# Nanobody variants against acyl carrier protein

Target, acyl carrier protein from Pseudomonadota: MSDTPIRDTVLRALGEAVPDADVGHLDPDRRLRDQLDYFDSIDFLNFVEGLHKAFNLDIPERDYPQLATLAGCIDYLQTRLAAR

Starting nanobody, numbered sequentially along the chain: QVQLVESGGGSVQAGGSLRLSCAASGSISSINIVGWFRQAPGKEREGVAALNVGSGRTYYANSVKGRFTVSLDNAKNTVYLQMNSLKPEDTALYYCAAEVDPERIGSFEKLFDYWGQGTQVTVSA

Predicted starting complex, target first:
Amino acid sequence: MSDTPIRDTVLRALGEAVPDADVGHLDPDRRLRDQLDYFDSIDFLNFVEGLHKAFNLDIPERDYPQLATLAGCIDYLQTRLAAR
Amino acid sequence: QVQLVESGGGSVQAGGSLRLSCAASGSISSINIVGWFRQAPGKEREGVAALNVGSGRTYYANSVKGRFTVSLDNAKNTVYLQMNSLKPEDTALYYCAAEVDPERIGSFEKLFDYWGQGTQVTVSA
Repeated sequence: MSDTPIRDTVLRALGEAVPDADVGHLDPDRRLRDQLDYFDSIDFLNFVEGLHKAFNLDIPERDYPQLATLAGCIDYLQTRLAAR
Repeated sequence: QVQLVESGGGSVQAGGSLRLSCAASGSISSINIVGWFRQAPGKEREGVAALNVGSGRTYYANSVKGRFTVSLDNAKNTVYLQMNSLKPEDTALYYCAAEVDPERIGSFEKLFDYWGQGTQVTVSA
């Protein structure tokens, strides 16, 4: 799967978890929490649930640190999807 | 420091209900989010439900949506997990956890700062 469909799906899940977020201007290497006005652990948990649904992929709690940045989310999902 | 004490666990038959309580004490004004997690033997701990105590926003795992409800009683500094239509797969040790003010710099590698001791829920077929 190419990076663009994964990236677009991640951004959609993020926008659904944080409806007022400006997902069009994210720095892929900065932490999501640092560049969104308000992004708490409820928002993060809803984001992970959105990824679970979109990719049909269980994301265990121990993997959450890999999801701290947009680039990290994309890399993590690429790896998990290739392995199945 | 924040102390969390769970109660309300027990044994029920499938289809039954239980209400778990998480009583918070100590520096409770700093608490932003209270969550419920569970761990069955041999499995990874998983998030079940969570509540932002200020905004009222919630999270529910797909496996419990429509069956479990998280709520807050501010007067008692207590968060509840109402568990309805229980299934044998809900059998686990249930933990309450609290996250302090998100304006403090934190990391996603540790979402919740304080944890209770856990309360056992056993659902028999």

All structures and binding effects described here are computed predictions, not measurements.

## CDR3 and CDR2 at the target's acidic patch

Predicted binding, given p.Glu99Lys/p.Glu103Asp, rises, and this variant becomes the template for further edits. In CDR3, Glu99 hydrogen-bonds to target Ser41, whereas Lys99 only grazes it; residue 103 makes no lasting contact in either form. Binder Leu111 gains packing against that serine. Less negative charge may suit the target's nearby Asp40 and Asp43, but neither edit is tested alone.

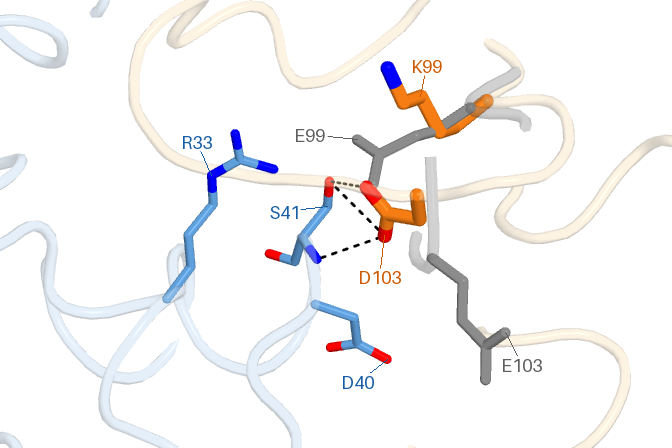
The p.Glu99Lys/p.Glu103Asp edits, with old side chains gray, new ones orange, and target Arg33, Asp40 and Ser41 blue. The close-ups each come from a single predicted structure, whose polar contacts are dashed; only those that persist from model to model count as bonds in the text.

The p.Arg57Gln/p.Asp103Tyr variant is dropped, as it is predicted to bind worse. In CDR2, Arg57 forms a salt bridge with target Asp43 and a hydrogen bond to the Ala17 backbone. Gln57 instead hydrogen-bonds to Asp43 and rests against Ile42. Binder residue 103 stays unengaged, so the lost charge pair is the likelier cause.

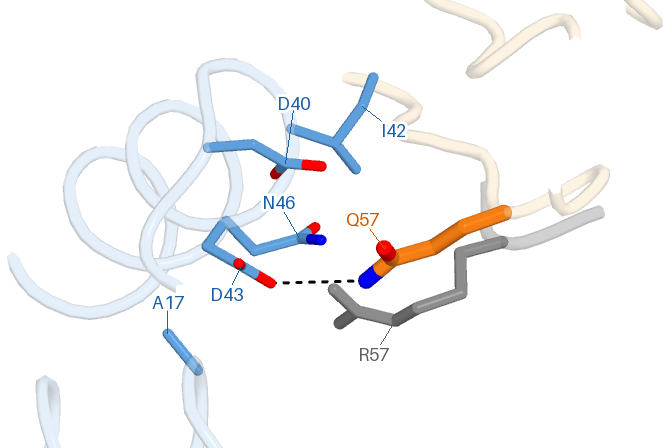
The p.Arg57Gln edit with target Ala17, Ile42 and Asp43.

## Binder position 110 and CDR1

The p.Ile28Thr/p.Lys110Gly variant is expected to gain affinity and becomes the template. Binder residue 28 has no stable contact before or after. Lys110 has none either, while Gly110 lightly touches target Phe44 and Tyr64. Binder Phe108 gains packing against target Pro65, and the Pro102 backbone bonds to target Arg33, although some CDR2 hydrogen bonds disappear. Glycine may let CDR3 settle closer to the aromatic surface.

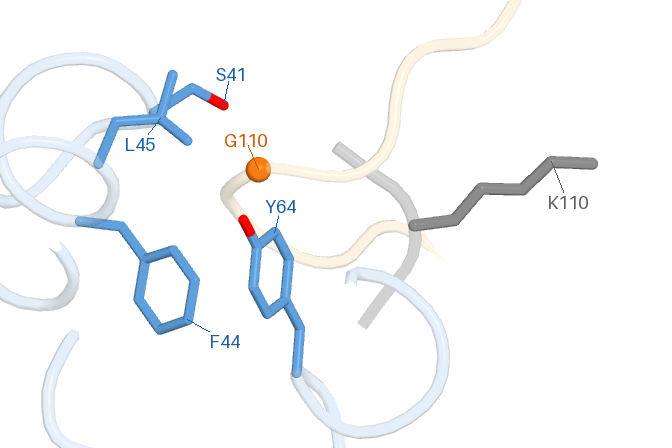
The p.Lys110Gly edit near target Phe44 and Tyr64, with the old binder overlaid on the new pose.

The p.Phe108Met/p.Gly110Lys pair weakens predicted binding. Binder Phe108 covers target Phe44, Tyr64, Pro65 and Ala68; Met108 reaches Phe39 but gives up Tyr64 and Pro65. The restored Lys110 finds no steady partner. Either the missing ring or the added bulk at 110 could be responsible.

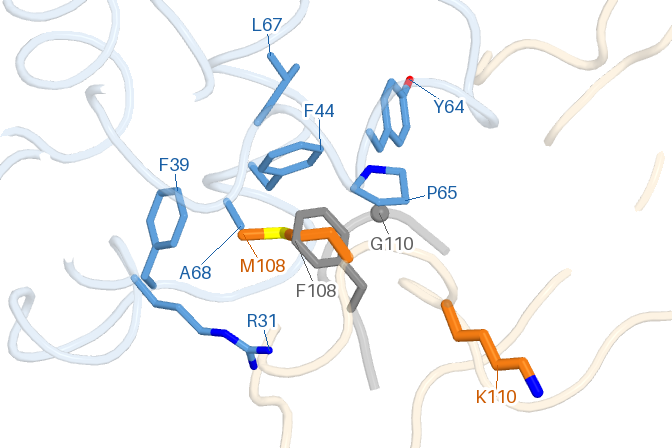
The p.Phe108Met/p.Gly110Lys edits with target Phe39, Phe44, Tyr64, Pro65 and Ala68.

With p.Asn32Tyr/p.Gly110Ser, modelled binding drops sharply. Unlike Asn32, Tyr32 in CDR1 packs against and hydrogen-bonds to target Tyr38. However, Ser110 loses glycine's light contacts, binder Phe108 leaves target Tyr64, and binder Glu109 stops packing against target Arg33 and Phe39. Disturbance of CDR3 may outweigh the new contact.

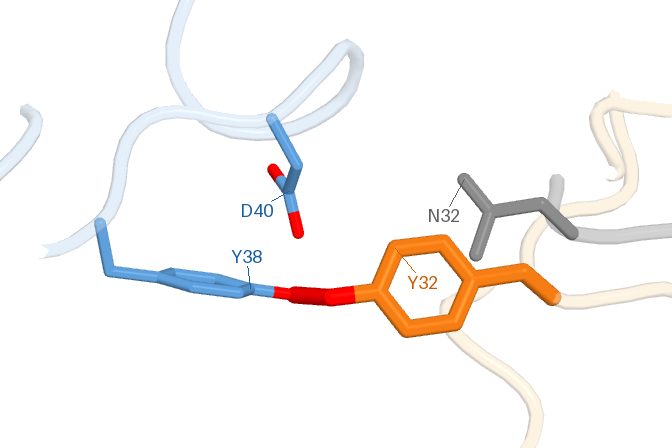
The p.Asn32Tyr edit with target Tyr38 and Asp40.

The p.Thr58Leu/p.Gly110Val variant is set aside, with much weaker computed binding. Binder Thr58 only skims the target, while the Leu58 backbone bonds to target Asn46. Val110 makes no stable contact, and binder Phe108 loses target Tyr64 and Pro65. This again suggests that a side chain at 110 unsettles the loop, though no variant isolates that position.

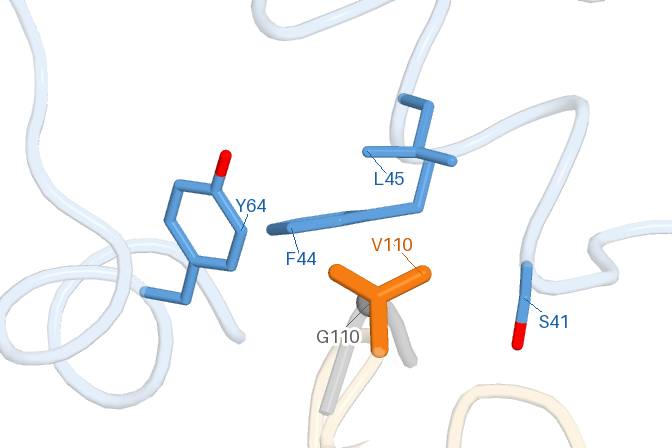
The p.Gly110Val edit with target Ser41, Phe44, Leu45 and Tyr64.

The p.Asn32His variant is expected to roughly match the affinity of the template, which is retained. Binder His32 adds a hydrogen bond to target Tyr38 that Asn32 lacks. As with tyrosine here, reaching Tyr38 brings no evident benefit, perhaps because the bond merely replaces one to water.

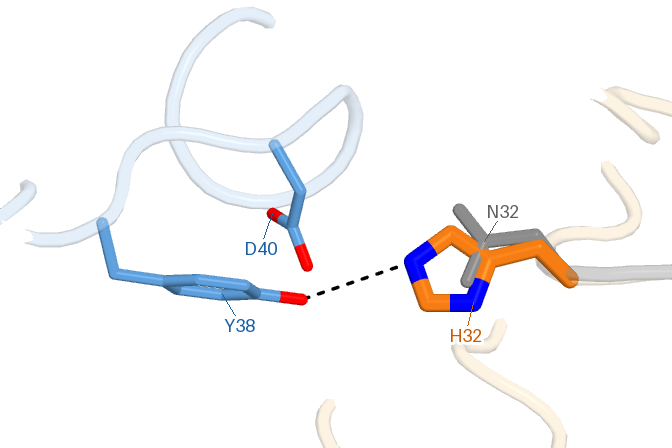
The p.Asn32His edit with target Tyr38 and Asp40.

## The CDR3 contact face and neighbouring loops

The p.Glu109Asp/p.Leu111Asp pair greatly weakens predicted binding. Binder Glu109 forms salt bridges with target Arg31 and Arg33 and lies against Phe39, Asp40 and Phe44; Asp109 merely brushes target Glu61. Binder Asp111 loses leucine's packing against target Pro65, and the pose shifts. Shorter reach at 109 and a charge replacing a hydrophobic group at 111 may both contribute.

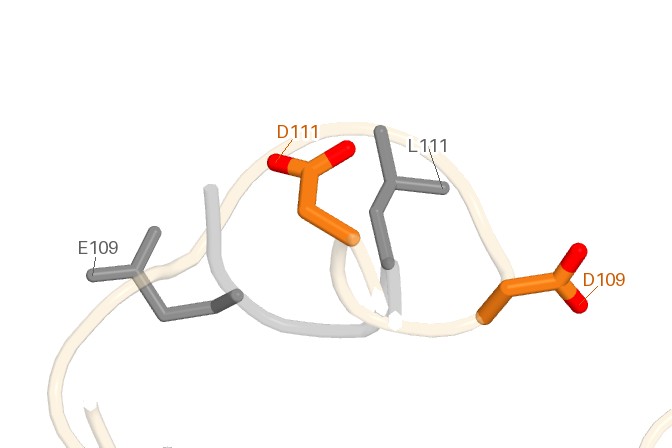
The p.Glu109Asp/p.Leu111Asp edits, with the old binder overlaid on the new pose.

Computed binding, given p.Leu51Phe, falls. Both side chains at this CDR2 position only graze target Ile42, so direct contacts do not explain the result. The effect may be indirect: among other rearrangements, binder Arg57 leaves target Ile42 and binder Phe108 leaves target Tyr64.

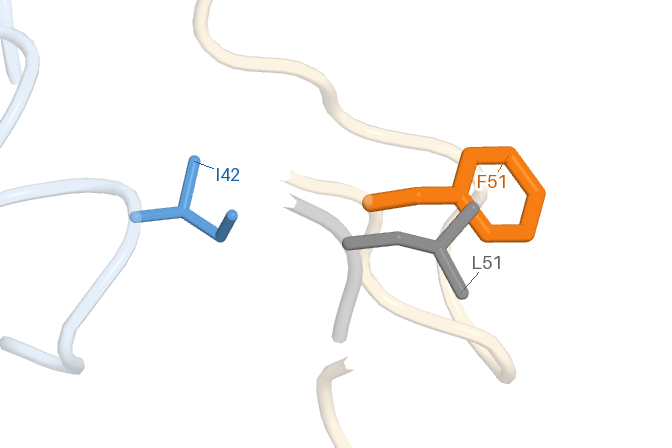
The p.Leu51Phe edit with target Ile42.

The p.Glu109Tyr/p.Phe112Trp variant is discarded, being predicted to bind far worse. Binder Tyr109 lies against target Arg33, Pro65 and Ala68 but cannot replace glutamate's salt bridges. Binder Phe112 packs against target Leu45, whereas Trp112 only skims Leu45 and Glu61. The larger rings appear to cost both charge pairing and fit.

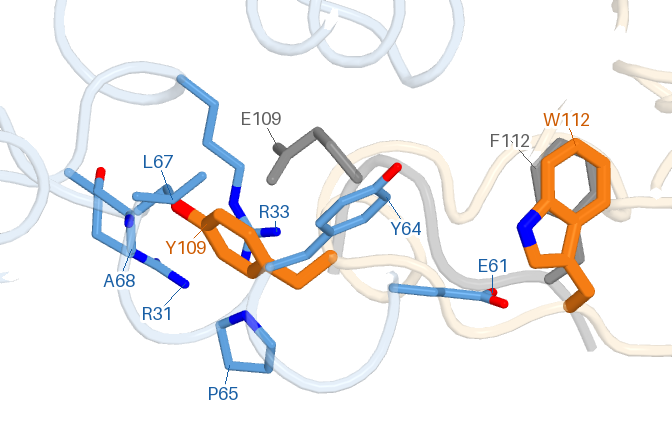
The p.Glu109Tyr/p.Phe112Trp edits with target Arg31, Arg33, Glu61, Pro65 and Ala68.

The p.Ile105Thr variant is expected to gain affinity and becomes the template. Neither side chain at this CDR3 position holds a target contact, leaving the gain unexplained by the interface. A smaller, polar residue might suit the loop's conformation or solvent exposure.

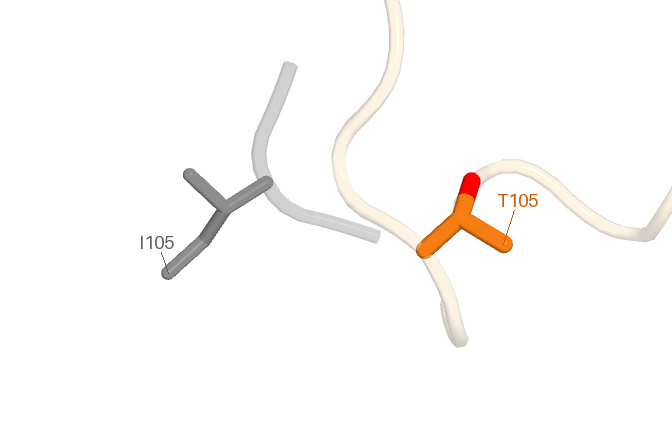
The p.Ile105Thr edit, with the old binder overlaid on the new pose.

## Around target Ser41 to Asn46

The p.Asn52Gln/p.Phe112Leu pair strongly reduces modelled binding. Binder Asn52 hydrogen-bonds to target Asp40, but the longer Gln52 makes only glancing contact. Binder Leu112 loses phenylalanine's packing against target Ser41 and Leu45. Both edits are chemically conservative, suggesting that exact shape matters at one or both sites.

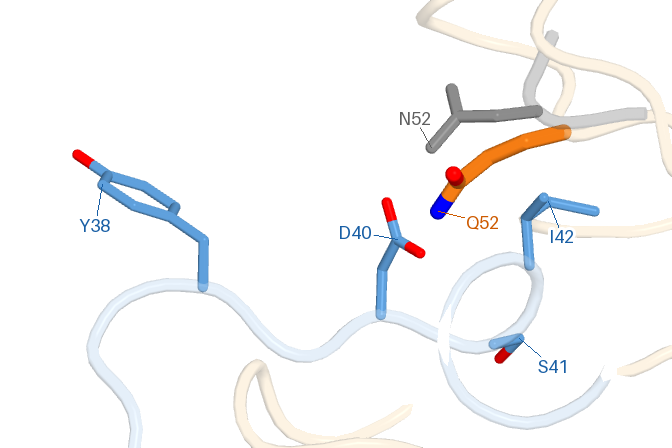
The p.Asn52Gln edit with target Tyr38, Asp40, Ser41 and Ile42.

With p.Lys99Ile/p.Phe108Tyr, predicted binding drops steeply. Binder residue 99 still only grazes target Ser41. Tyr108 keeps target Pro65 but loses Phe44, Tyr64 and Ala68, and binder Glu109 loses its salt bridge to target Arg31. The added hydroxyl may fit this hydrophobic patch poorly, although removing the charge at 99 could also matter.

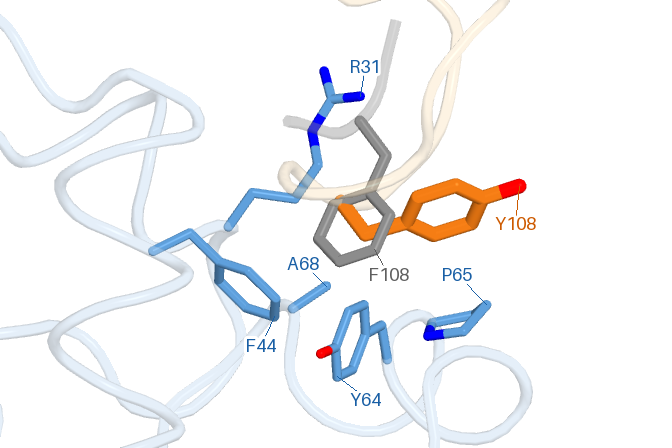
The p.Phe108Tyr edit with target Phe44, Tyr64, Pro65 and Ala68.

The p.Ile33Asn variant is not kept, as its computed binding is far weaker. In CDR1, Ile33 spans target Asp40, Ser41 and Ile42, whereas Asn33 retains only Ile42. This single edit points to a need for nonpolar bulk against the start of the target helix.

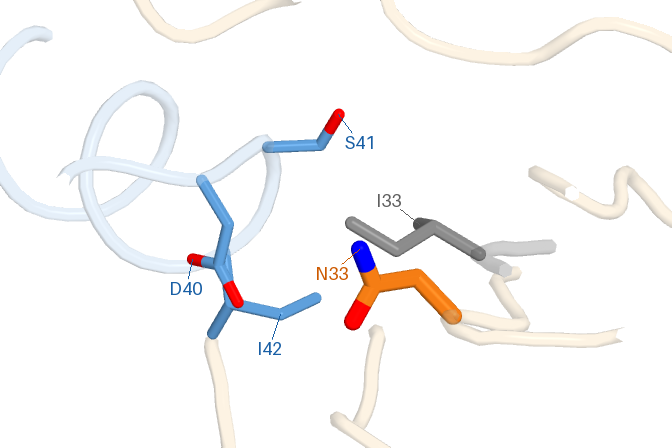
The p.Ile33Asn edit with target Asp40, Ser41 and Ile42.

The p.Ser107Glu/p.Glu109Asn variant is expected to lose much affinity. The binder's Ser107 backbone bonds to target Arg31 and Arg33, while Glu107 only brushes Arg33. Binder Asn109 keeps target Phe44 but loses glutamate's other contacts, including the Arg31 salt bridge. An acid at 107 apparently cannot substitute for one at 109.

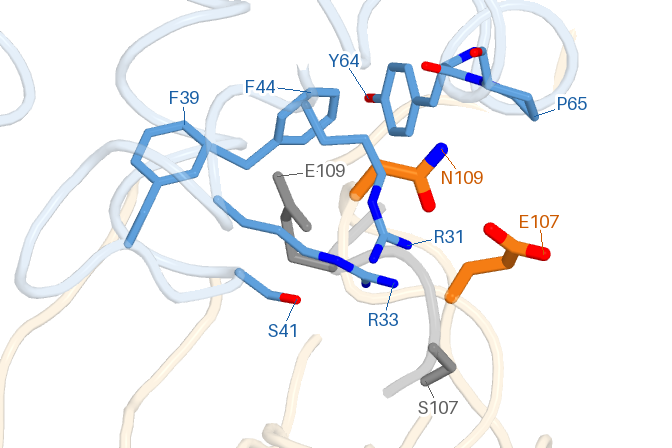
The p.Ser107Glu/p.Glu109Asn edits with target Arg31, Arg33, Phe39, Ser41 and Phe44.

The p.Tyr59Leu/p.Pro102Trp pair severely weakens predicted binding. In the template, Tyr59 rests against target Leu45 and Asn46, and Pro102 lightly touches target Arg33. The variant cannot be placed reliably on the target, so its contacts are unknown. Lost aromatic packing and an altered CDR3 shape are both possible causes.

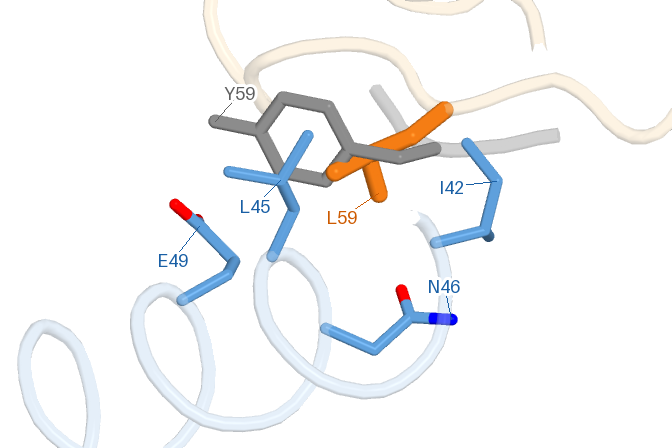
The p.Tyr59Leu edit with target Ile42, Leu45, Asn46 and Glu49.

## The whole interface

The best design carries p.Ile28Thr/p.Glu99Lys/p.Glu103Asp/p.Ile105Thr/p.Lys110Gly. It has a confidently modelled interface and is predicted to bind far better than the starting nanobody.

Final sequence: QVQLVESGGGSVQAGGSLRLSCAASGSTSSINIVGWFRQAPGKEREGVAALNVGSGRTYYANSVKGRFTVSLDNAKNTVYLQMNSLKPEDTALYYCAAKVDPDRTGSFEGLFDYWGQGTQVTVSA

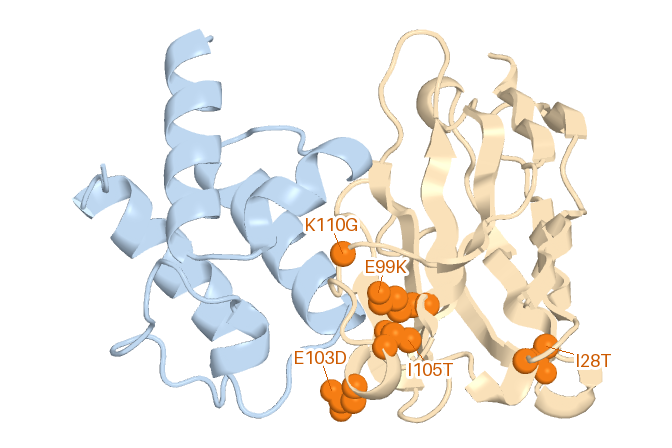
The final complex, with the target pale blue, the binder pale orange and side chains that differ from the start as orange spheres.

The predictions favor preserving the main contacts while adjusting residues that scarcely touch the target, as with binder Lys99, Thr105 and Gly110. In CDR3, they favor phenylalanine at 108 for the target's Phe44, Tyr64, Pro65 and Ala68 patch, glutamate at 109 to reach target Arg31, and phenylalanine at 112 against target Leu45. Binder Ser107 supplies backbone bonds to target Arg31 and Arg33.

Along target Asp40 to Asn46, the favored binder offers nonpolar Ile33, the short amide of Asn52, positively charged Arg57 and aromatic Tyr59. Framework Glu44 and Arg45 pair with target Arg62 and Glu61, respectively, though no edit tests them.

The predictions disfavor a small polar residue at binder position 33 and an aromatic ring at 51. On the less direct evidence of paired edits, they also disfavor a side chain at 110, loss of charge at 57 or 109, aspartates at 109 and 111, and even close substitutes for Phe108 and Phe112.